User: The target is a DUF930 domain-containing protein from Paludibacterium paludis: MQTVLWKSVMTTVLIGITALAHADEPVKLSEAQQKRVDAAIARLKSAEDRATASAWSTAKKAAEILCGPASLRAAKKQDPSVDKVFLGDNSTESLKLVSAGRLEGRGSMRTRKGWRDMTFVCTLNPMSGKTVRVAITPTR

The starting design is a 90-residue minibinder: SEEARAQERERRRLARRLEELQERFDDASARFEDSHAVQEFLYNDQRELEAFLELIRRGGVTDPAEGLRQAREALEELEREVARLEAAAA

Predicted starting complex, target first:
């Protein structure tokens, strides 16, 4: 469940100003990528999770749905204790869809010693909708 | 001053409660793989509250009393949300 009361008081103005998404022409996902994203959102078990994911930006959808599994595998290759990865944060600047083939950003990974911050580059194949690779660089 | 000392004591109480909440969140999220998106929002909100409490400690907030009130409200909401996650993970 979202923390509506806290965010509504402090961030309602930001959410209610939907024009913020139109500063530049957004990069679009390919048809194959969009189909994978839409299918993954539809499979989420709860209506709350579906609503939350549907409201994500294109960059966030690409990060969580297209890049997520590969990012966990890449993180485990560096540190086998990693069991959770979050791509991006609440800042609009935390993720950038550079093109349908490339997503860049920062995130967090949970290790045996706690959470670590990192940056990542996710290389995508727009024709197949598959993720080619994710490169992770720990930052803290 | 007595006011500043009382504010710092309250900040420390909230910071300790948040640390305890973060441990509860880590345990519950390890047991419950469903609701990745909800878990991510809760994680990021905890991180933001942690940073805000640190900003108060450093004197970076112009109205610390109002900041602490807002932090307490945010913490209470996060505690309710983590409790829901724990119930789902049981």
């Amino acid at each position: 469940m979202q923390t509506v009361l806290w965010k509504s008081v402090m961030t309602t103005v930001l959410i209610g100003i939907t024009a913020l998404a139109h500063a530049d022409e957004p990069v679009k996902l390919s048809e194959a990528q969009q189909k994978r994203v839409d299918a993954a959102i539809a499979r989420l078990k709860s209506a709350e999770d579906r609503a939350t994911a549907s409201a994500w930006s294109t960059a966030k959808k690409a990060a969580e749905i297209l890049c997520g599994p590969a990012s966990l595998r890449a993180a485990k290759k560096q540190d086998p204790s990693v069991d959770k990865v979050f791509l991006g944060d609440n800042s609009t600047e935390s993720l950038k869809l550079v093109s349908a083939g490339r997503l860049e950003g920062r995130g967090s990974m949970r290790t045996r010693k706690g959470w670590r911050d990192m940056t990542f580059v996710c290389t995508l194949n727009p024709m197949s909708g598959k993720t080619v690779r994710v490169a992770i660089t720990p930052t803290r | 001053s007595e006011e500043a000392r009382a504010q710092e004591r309250e900040r420390r109480r909230l910071a300790r409660r948040l640390e305890e909440l973060q441990e509860r969140f880590d345990d519950a999220s390890a047991r419950f793989e469903d609701s990745h998106a909800v878990q991510e929002f809760l994680y990021n909100d905890q991180r933001e509250l942690e940073a805000f409490l640190e900003l108060i400690r450093r004197g970076g907030v112009t109205d610390p009393a109002e900041g602490l009130r807002q932090a307490r409200e945010a913490l209470e909401e996060l505690e309710r949300e983590v409790a829901r996650l724990e119930a789902a993970a049981a």

How does it sit?

Expert: The structures and binding outcomes here are all computed, with no laboratory measurement behind them. The binder's second helix makes most of the contacts, with His36, Glu40 and Tyr43 lying against the target's strand residue Phe86. Its first helix reaches the target's Arg110 and Trp115, and its third rests by the target's Met1, Thr3 and Trp6. Each step alters the template, meaning the best design so far.

User: What happens with asparagine in place of Glu40 and phenylalanine in place of Tyr43?

Expert: Glu40 forms a salt bridge with the target's Lys60 but lies near its like-charged Glu64. Tyr43 touches the target's Phe86 and Trp115 and hydrogen-bonds to its Ser108. Predicted affinity increases greatly, and both changes enter the template. Asn40 hydrogen-bonds to Lys60 and Glu64, while Phe43 keeps the ring contacts. Relief of charge repulsion is a plausible reason, though this step cannot separate the changes.

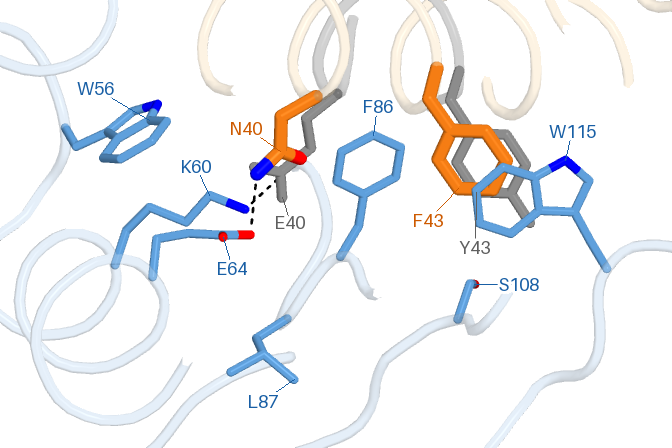
Asn40 and Phe43 near the target's Lys60, Glu64, Phe86 and Trp115, with old side chains gray, new ones orange and target residues blue. Here and below, any dashes link polar atoms that lie close in one sampled model; the text goes by what most predictions agree on, which may be fewer bonds.

User: And arginine in place of Val38, with tyrosine in place of Arg84?

Expert: Both touch the target's Glu48, Arg84 through a salt bridge, and Val38's backbone bonds to the target's Asp49. The pair is predicted to impair binding severely. Arg38 takes over the salt bridge, but Tyr84 finds no lasting partner, and the binder's Ala37 loses contacts with the target's Asp49 and Ala53. The new bridge may come at the cost of a close fit.

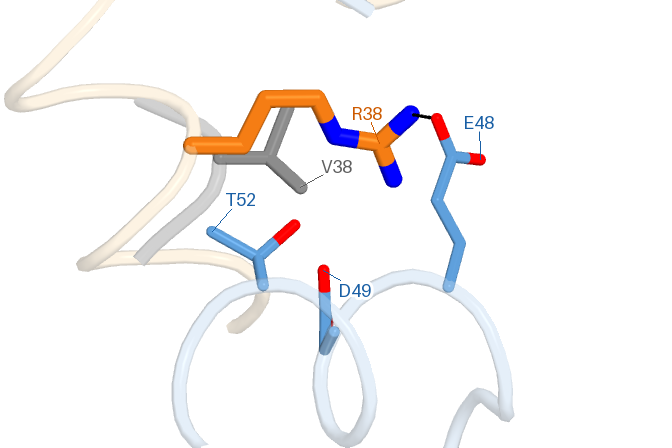
Arginine in place of Val38, beside the target's Glu48, Asp49 and Thr52.

User: What about glutamate in place of Ser29 and threonine in place of Glu81?

Expert: Ser29 hydrogen-bonds to the target's Arg110, and Glu81 sits near the target's Glu48. Predicted affinity decreases sharply. Glu29 makes salt bridges with the target's Lys84 and Arg110, yet the binder's Asp26 loses its backbone bond to Arg110, and Thr81 is out of contact. The larger glutamate may displace the first helix, but either change could be responsible.

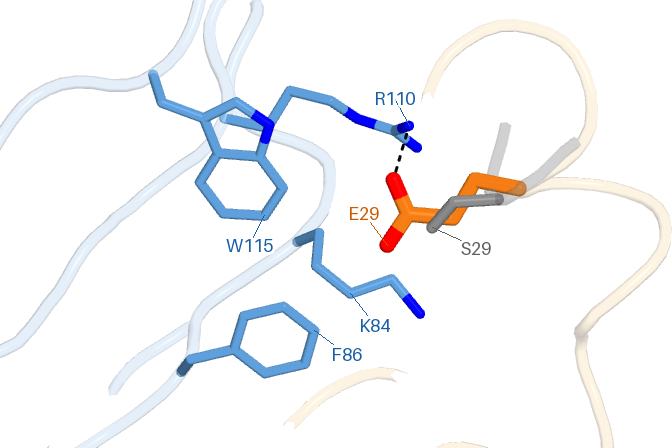
Glutamate in place of Ser29, with the target's Lys84, Arg110 and Trp115.

User: Methionine in place of Phe43, and leucine in place of Glu73?

Expert: Phe43 nestles against the target's Phe86, Ser108 and Trp115, while Glu73 has no stable partner. These changes are predicted to impair binding heavily, leaving no reliable placement for the binder. Flexible methionine probably substitutes poorly for a flat ring, although Leu73 may contribute.

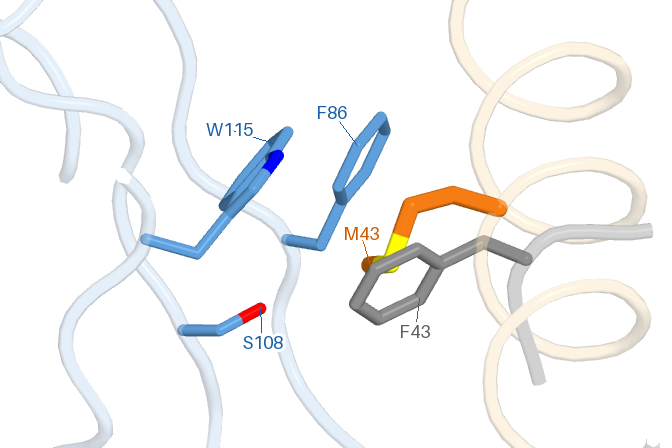
Methionine in place of Phe43, by the target's Phe86, Ser108 and Trp115.

User: How about tryptophan in place of Phe32 and tyrosine in place of Glu81?

Expert: Phe32, in a loop, grazes the target's Lys84, and Glu81 is near the target's Glu48. A large decrease in affinity is predicted. Tyr81 reaches the target's Gln2, Trp32 has no lasting contact, and the binder's Ala37 loses its hold on the target's Asp49 and Thr52. The added bulk may unsettle that patch from a distance.

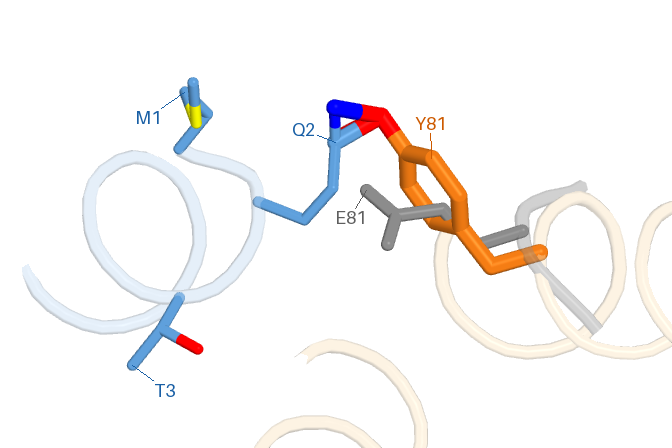
Tyrosine in place of Glu81, near the target's Met1, Gln2 and Thr3.

User: What does serine in place of Phe43 do on its own?

Expert: It removes the ring lying against the target's Phe86 and Trp115. That is predicted to impair binding drastically, and the model cannot dock the binder with confidence. A small polar side chain presumably leaves this aromatic surface uncovered.

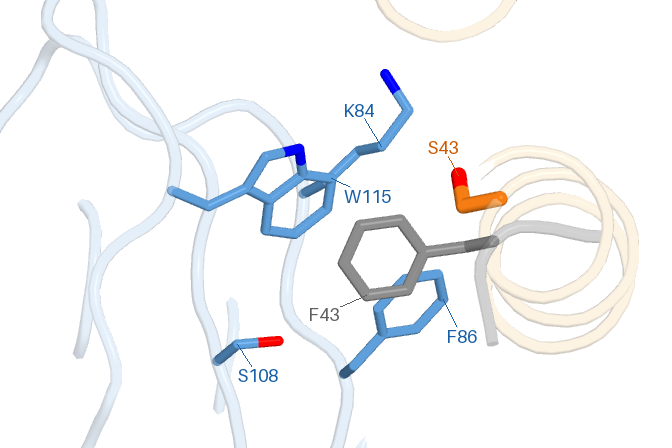
Serine in place of Phe43, with the target's Phe86, Ser108 and Trp115.

User: And alanine in place of Asn40, with arginine in place of the binder's Glu48?

Expert: Asn40 bonds to the target's Lys60 and Glu64, while the binder's Glu48 engages the target's Lys7, Met10 and Asn90. Predicted affinity is essentially unchanged, so the template stays. The binder repositions, with Ala40 still touching the target's Phe86 and Arg48 lying along its Trp6 and Met10. New packing may offset the lost polar bonds.

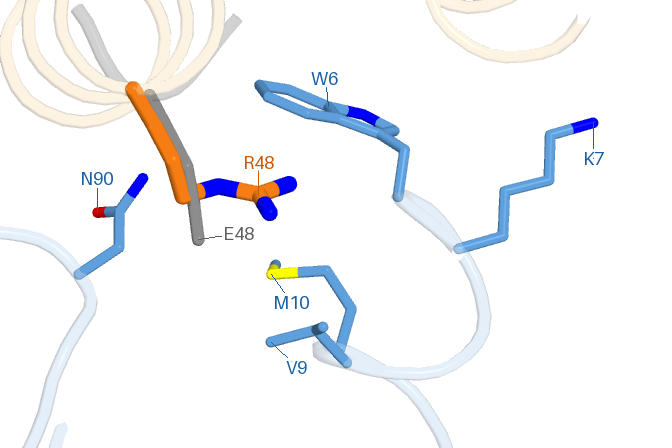
Arginine in place of the binder's Glu48, near the target's Trp6, Lys7, Met10 and Asn90.

User: What about valine in place of Ala37?

Expert: Ala37 sits among the target's Asp49, Thr52, Ala53 and Trp56, with a backbone bond to Asp49. The predicted effect on binding is negligible, and the change is not kept. Valine also reaches the target's Leu44, but the backbone bond goes, as do contacts with the target's Trp6 and Lys7. Gains and losses seem to balance.

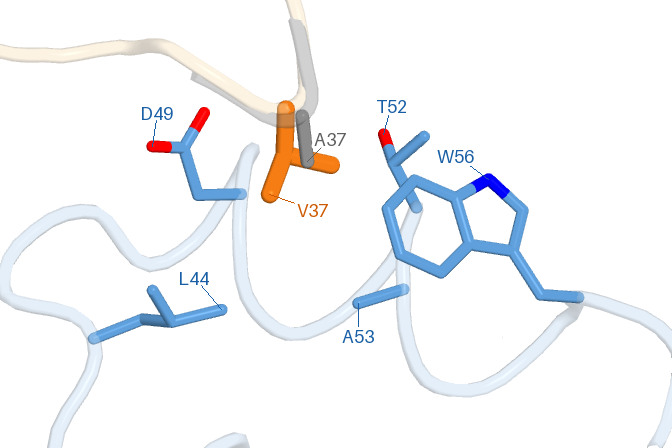
Valine in place of Ala37, among the target's Leu44, Asp49, Thr52 and Trp56.

User: Alanine in place of Asn40, now with leucine in place of Arg47?

Expert: Asn40 bonds to the target's Lys60 and Glu64. Arg47, though near the target's Arg140, hydrogen-bonds to its Ser108 and forms a salt bridge with its Asp117. Predicted affinity decreases steeply, and no trustworthy arrangement emerges. Since Ala40 is tolerated alongside Arg48, suspicion falls on Leu47, which cannot make arginine's polar bonds.

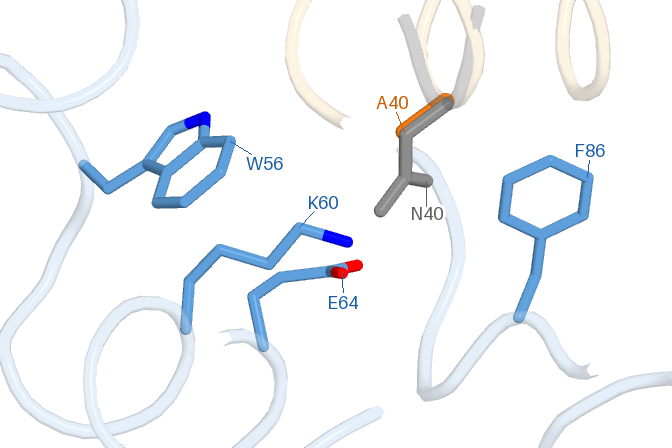
Alanine in place of Asn40, by the target's Lys60, Glu64 and Phe86.

User: What follows from arginine in place of Ala30?

Expert: Ala30, on the first helix, only brushes the target's Arg110. This change is predicted to improve binding and joins the template. Arg30 forms a salt bridge with the target's Asp83 and lies against Arg110, which gains a salt bridge to the binder's Asp26. These pairings probably outweigh having like charges side by side.

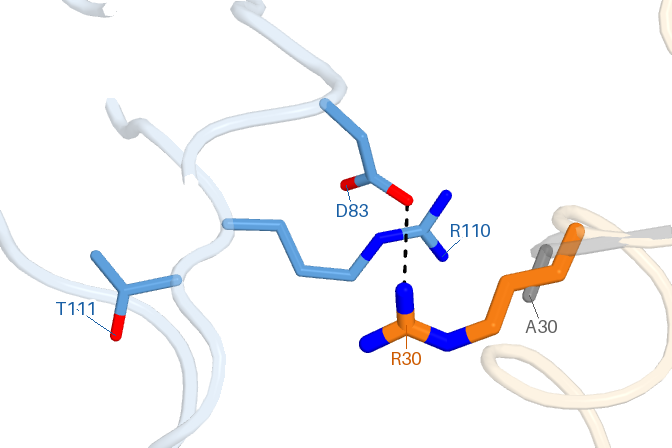
Arginine in place of Ala30, with the target's Asp83, Arg110 and Thr111.

User: And tyrosine in place of the binder's Glu48?

Expert: That glutamate hydrogen-bonds to the target's Asn90. Affinity is predicted to decrease greatly. The binder settles differently, Tyr48 has no stable contact, and the binder's Asp26 loses its salt bridge to the target's Arg110. Given that arginine is tolerated here alongside Ala40, a poorly fitting rigid ring may matter more than the lost hydrogen bond.

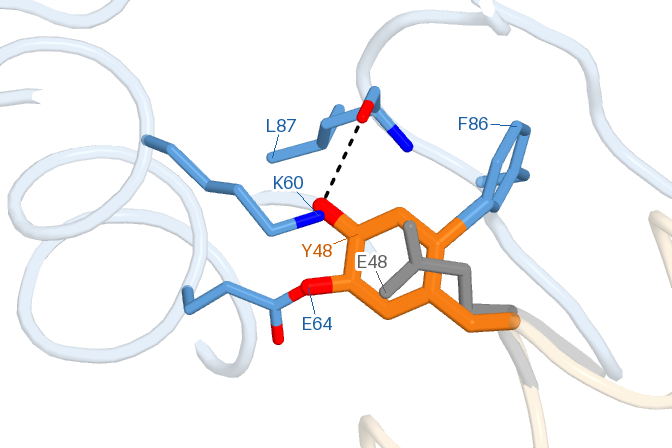
Tyrosine in place of the binder's Glu48, with the old binder laid onto the new pose and the target's Lys60, Glu64 and Phe86 drawn.

User: What if tyrosine returns in place of Phe43?

Expert: Phe43 still rests against the target's Phe86, Ser108 and Trp115. Predicted binding hardly moves, so phenylalanine stays. Tyrosine keeps those contacts and restores the hydrogen bond to Ser108. The ring seems to be what matters, which suggests that Asn40 supplies most of the first step's gain.

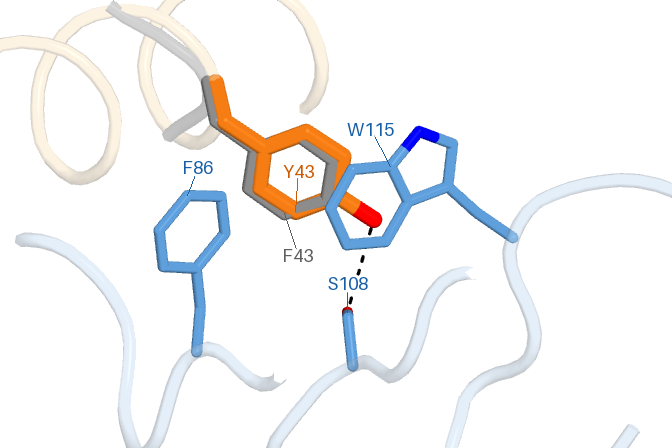
Tyrosine in place of Phe43, against the target's Phe86, Ser108 and Trp115.

User: Valine in place of Ala37, together with asparagine in place of Asp45?

Expert: Ala37 touches the target's Asp49, Thr52 and Trp56, and Asp45 hydrogen-bonds to its Asn90. Predicted affinity increases, and the template takes both. Val37 adds the target's Leu44, while Asn45 keeps the Asn90 bond and meets the target's Trp6, though the binder's Val38 loses contacts. A neutral amide may suit that hydrophobic neighbor better than a charge does. Valine alone is neutral on an earlier template, but asparagine never appears alone, so the credit is uncertain.

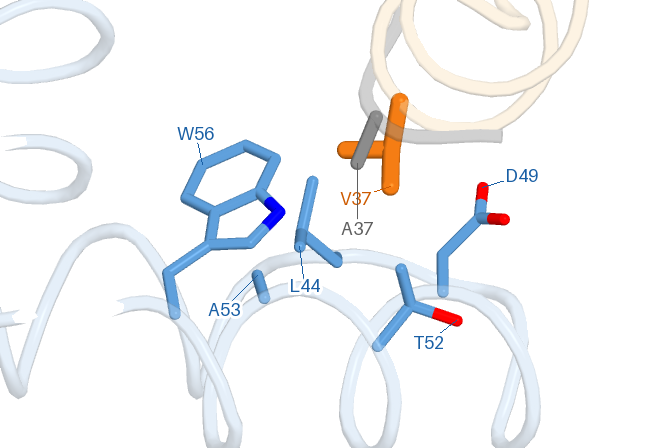
Valine in place of Ala37, beside the target's Leu44, Asp49, Thr52 and Trp56.

User: How does leucine in place of Arg84 fare?

Expert: Arg84 now only skims the target's Met1. The prediction shows no real change in binding, and the template stands. Leucine's contact is just as faint, suggesting that this position is peripheral in the current arrangement.

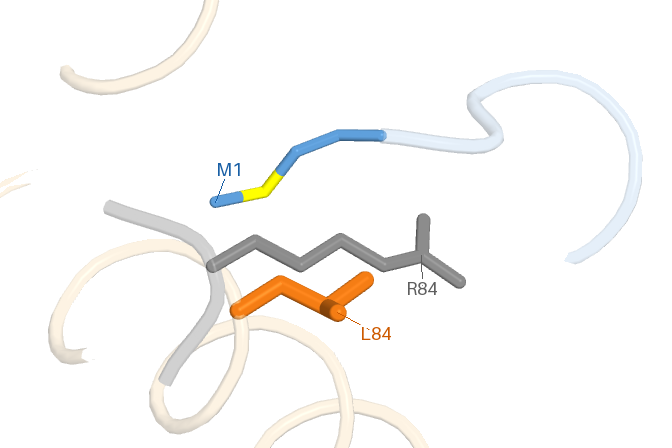
Leucine in place of Arg84, near the target's Met1.

User: And leucine in place of Phe41, with tryptophan in place of Leu78?

Expert: Phe41 lies against the target's Met1, Thr3 and Trp6, and Leu78 also meets Trp6. Together the changes are predicted to impair binding. Neither new residue holds a contact, and the binder's Gln70 and Ala74 part from the target's Val9 and Trp6. Exchanging large and smaller side chains apparently spoils the fit around that helix.

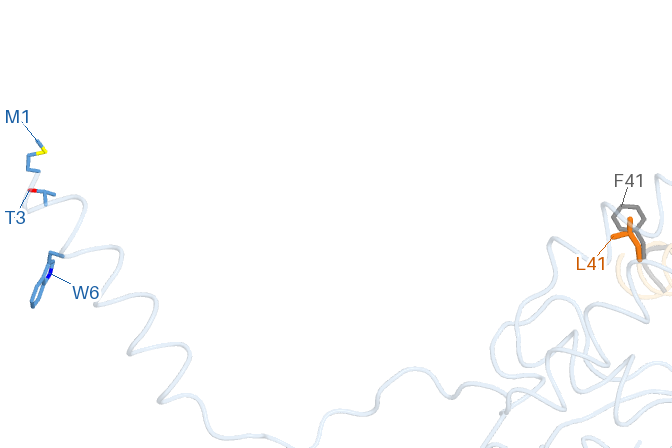
Leucine in place of Phe41, by the target's Met1, Thr3 and Trp6.

User: What about lysine in place of Phe43 and alanine in place of Glu81?

Expert: Phe43 covers the target's Phe86 and Trp115, and Glu81 touches its Met1. Predicted affinity decreases sharply. The binder moves, bringing Ala81 to the target's Trp6 and leaving Lys43 without a partner. A charged chain likely suits the aromatic patch poorly, consistent with the other losses of this ring, though Ala81 may share the blame.

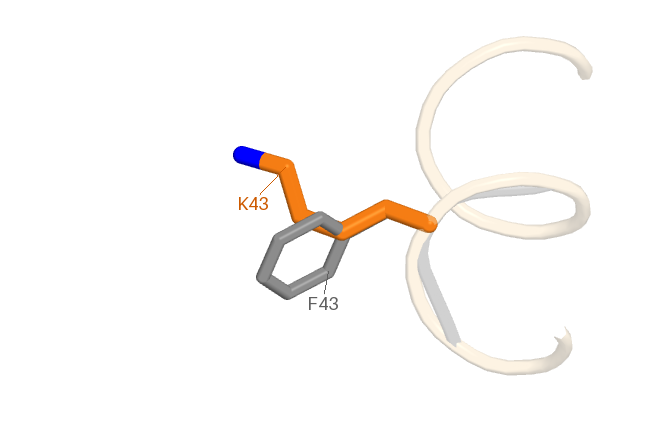
Lysine in place of Phe43, with the old binder laid onto the new pose and no target residue near enough to draw.

User: And lysine in place of Gln70, with leucine in place of Arg84?

Expert: Gln70 lies along the target's Val9 and Val13, and Arg84 grazes its Met1. Predicted affinity stays about level, and neither change is kept. The binder adopts another position, both new residues lack lasting contacts, and some packing against the target's Trp6 and Met10 disappears. The contacts do not explain why this costs so little.

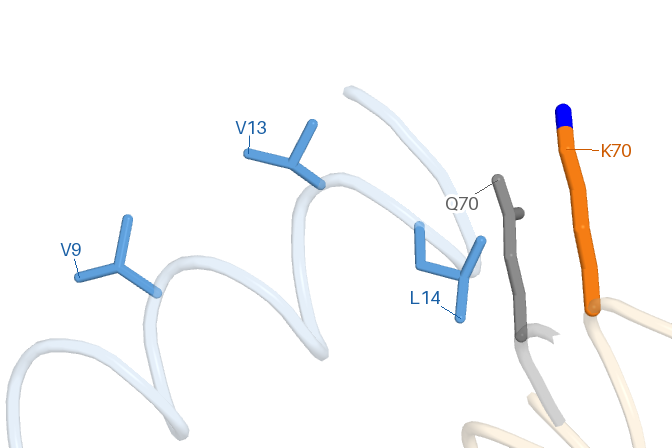
Lysine in place of Gln70, near the target's Val9, Val13 and Leu14.

User: Which design is best overall, and what does this target want?

Expert: The best carries Arg30, Val37, Asn40, Phe43 and Asn45: SEEARAQERERRRLARRLEELQERFDDASRRFEDSHVVQNFLFNNQRELEAFLELIRRGGVTDPAEGLRQAREALEELEREVARLEAAAA

It is predicted to bind far better than the starting design, with a confidently modelled interface.

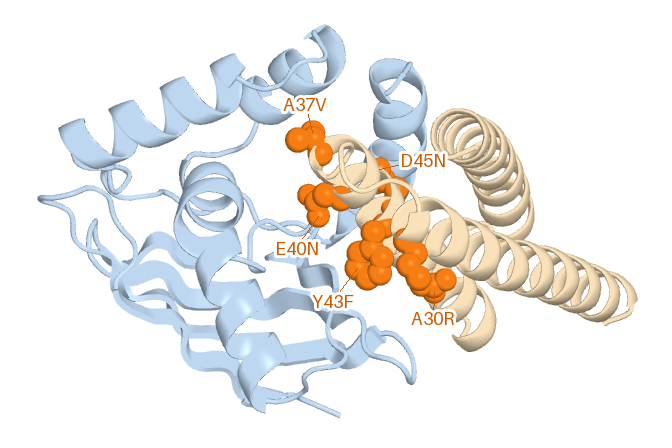
The whole final complex, with the target pale blue, the binder pale orange and side chains that differ from the start as orange spheres.

Above all, the predictions favor an aromatic ring at binder position 43, phenylalanine or tyrosine, against the target's Phe86 and Trp115. They favor a neutral residue at 40, beside the target's Lys60 and Glu64, and probably arginine at 47 for its Asp117. Arginine at 30 helps near the target's Asp83 and Arg110, although its Asp83 bridge does not persist in the final model. Valine at 37 and asparagine at 45 are favored as a pair, and the binder's Phe41 and Leu78 appear worth keeping around the target's Trp6.

The predictions argue against non-aromatic residues at 43 and tyrosine at 48. They also disfavor the larger replacements at 29, 32 and 38, though each comes with a second change. An added salt bridge or hydrogen bond is no guarantee of better predicted binding, especially when neighboring contacts are lost.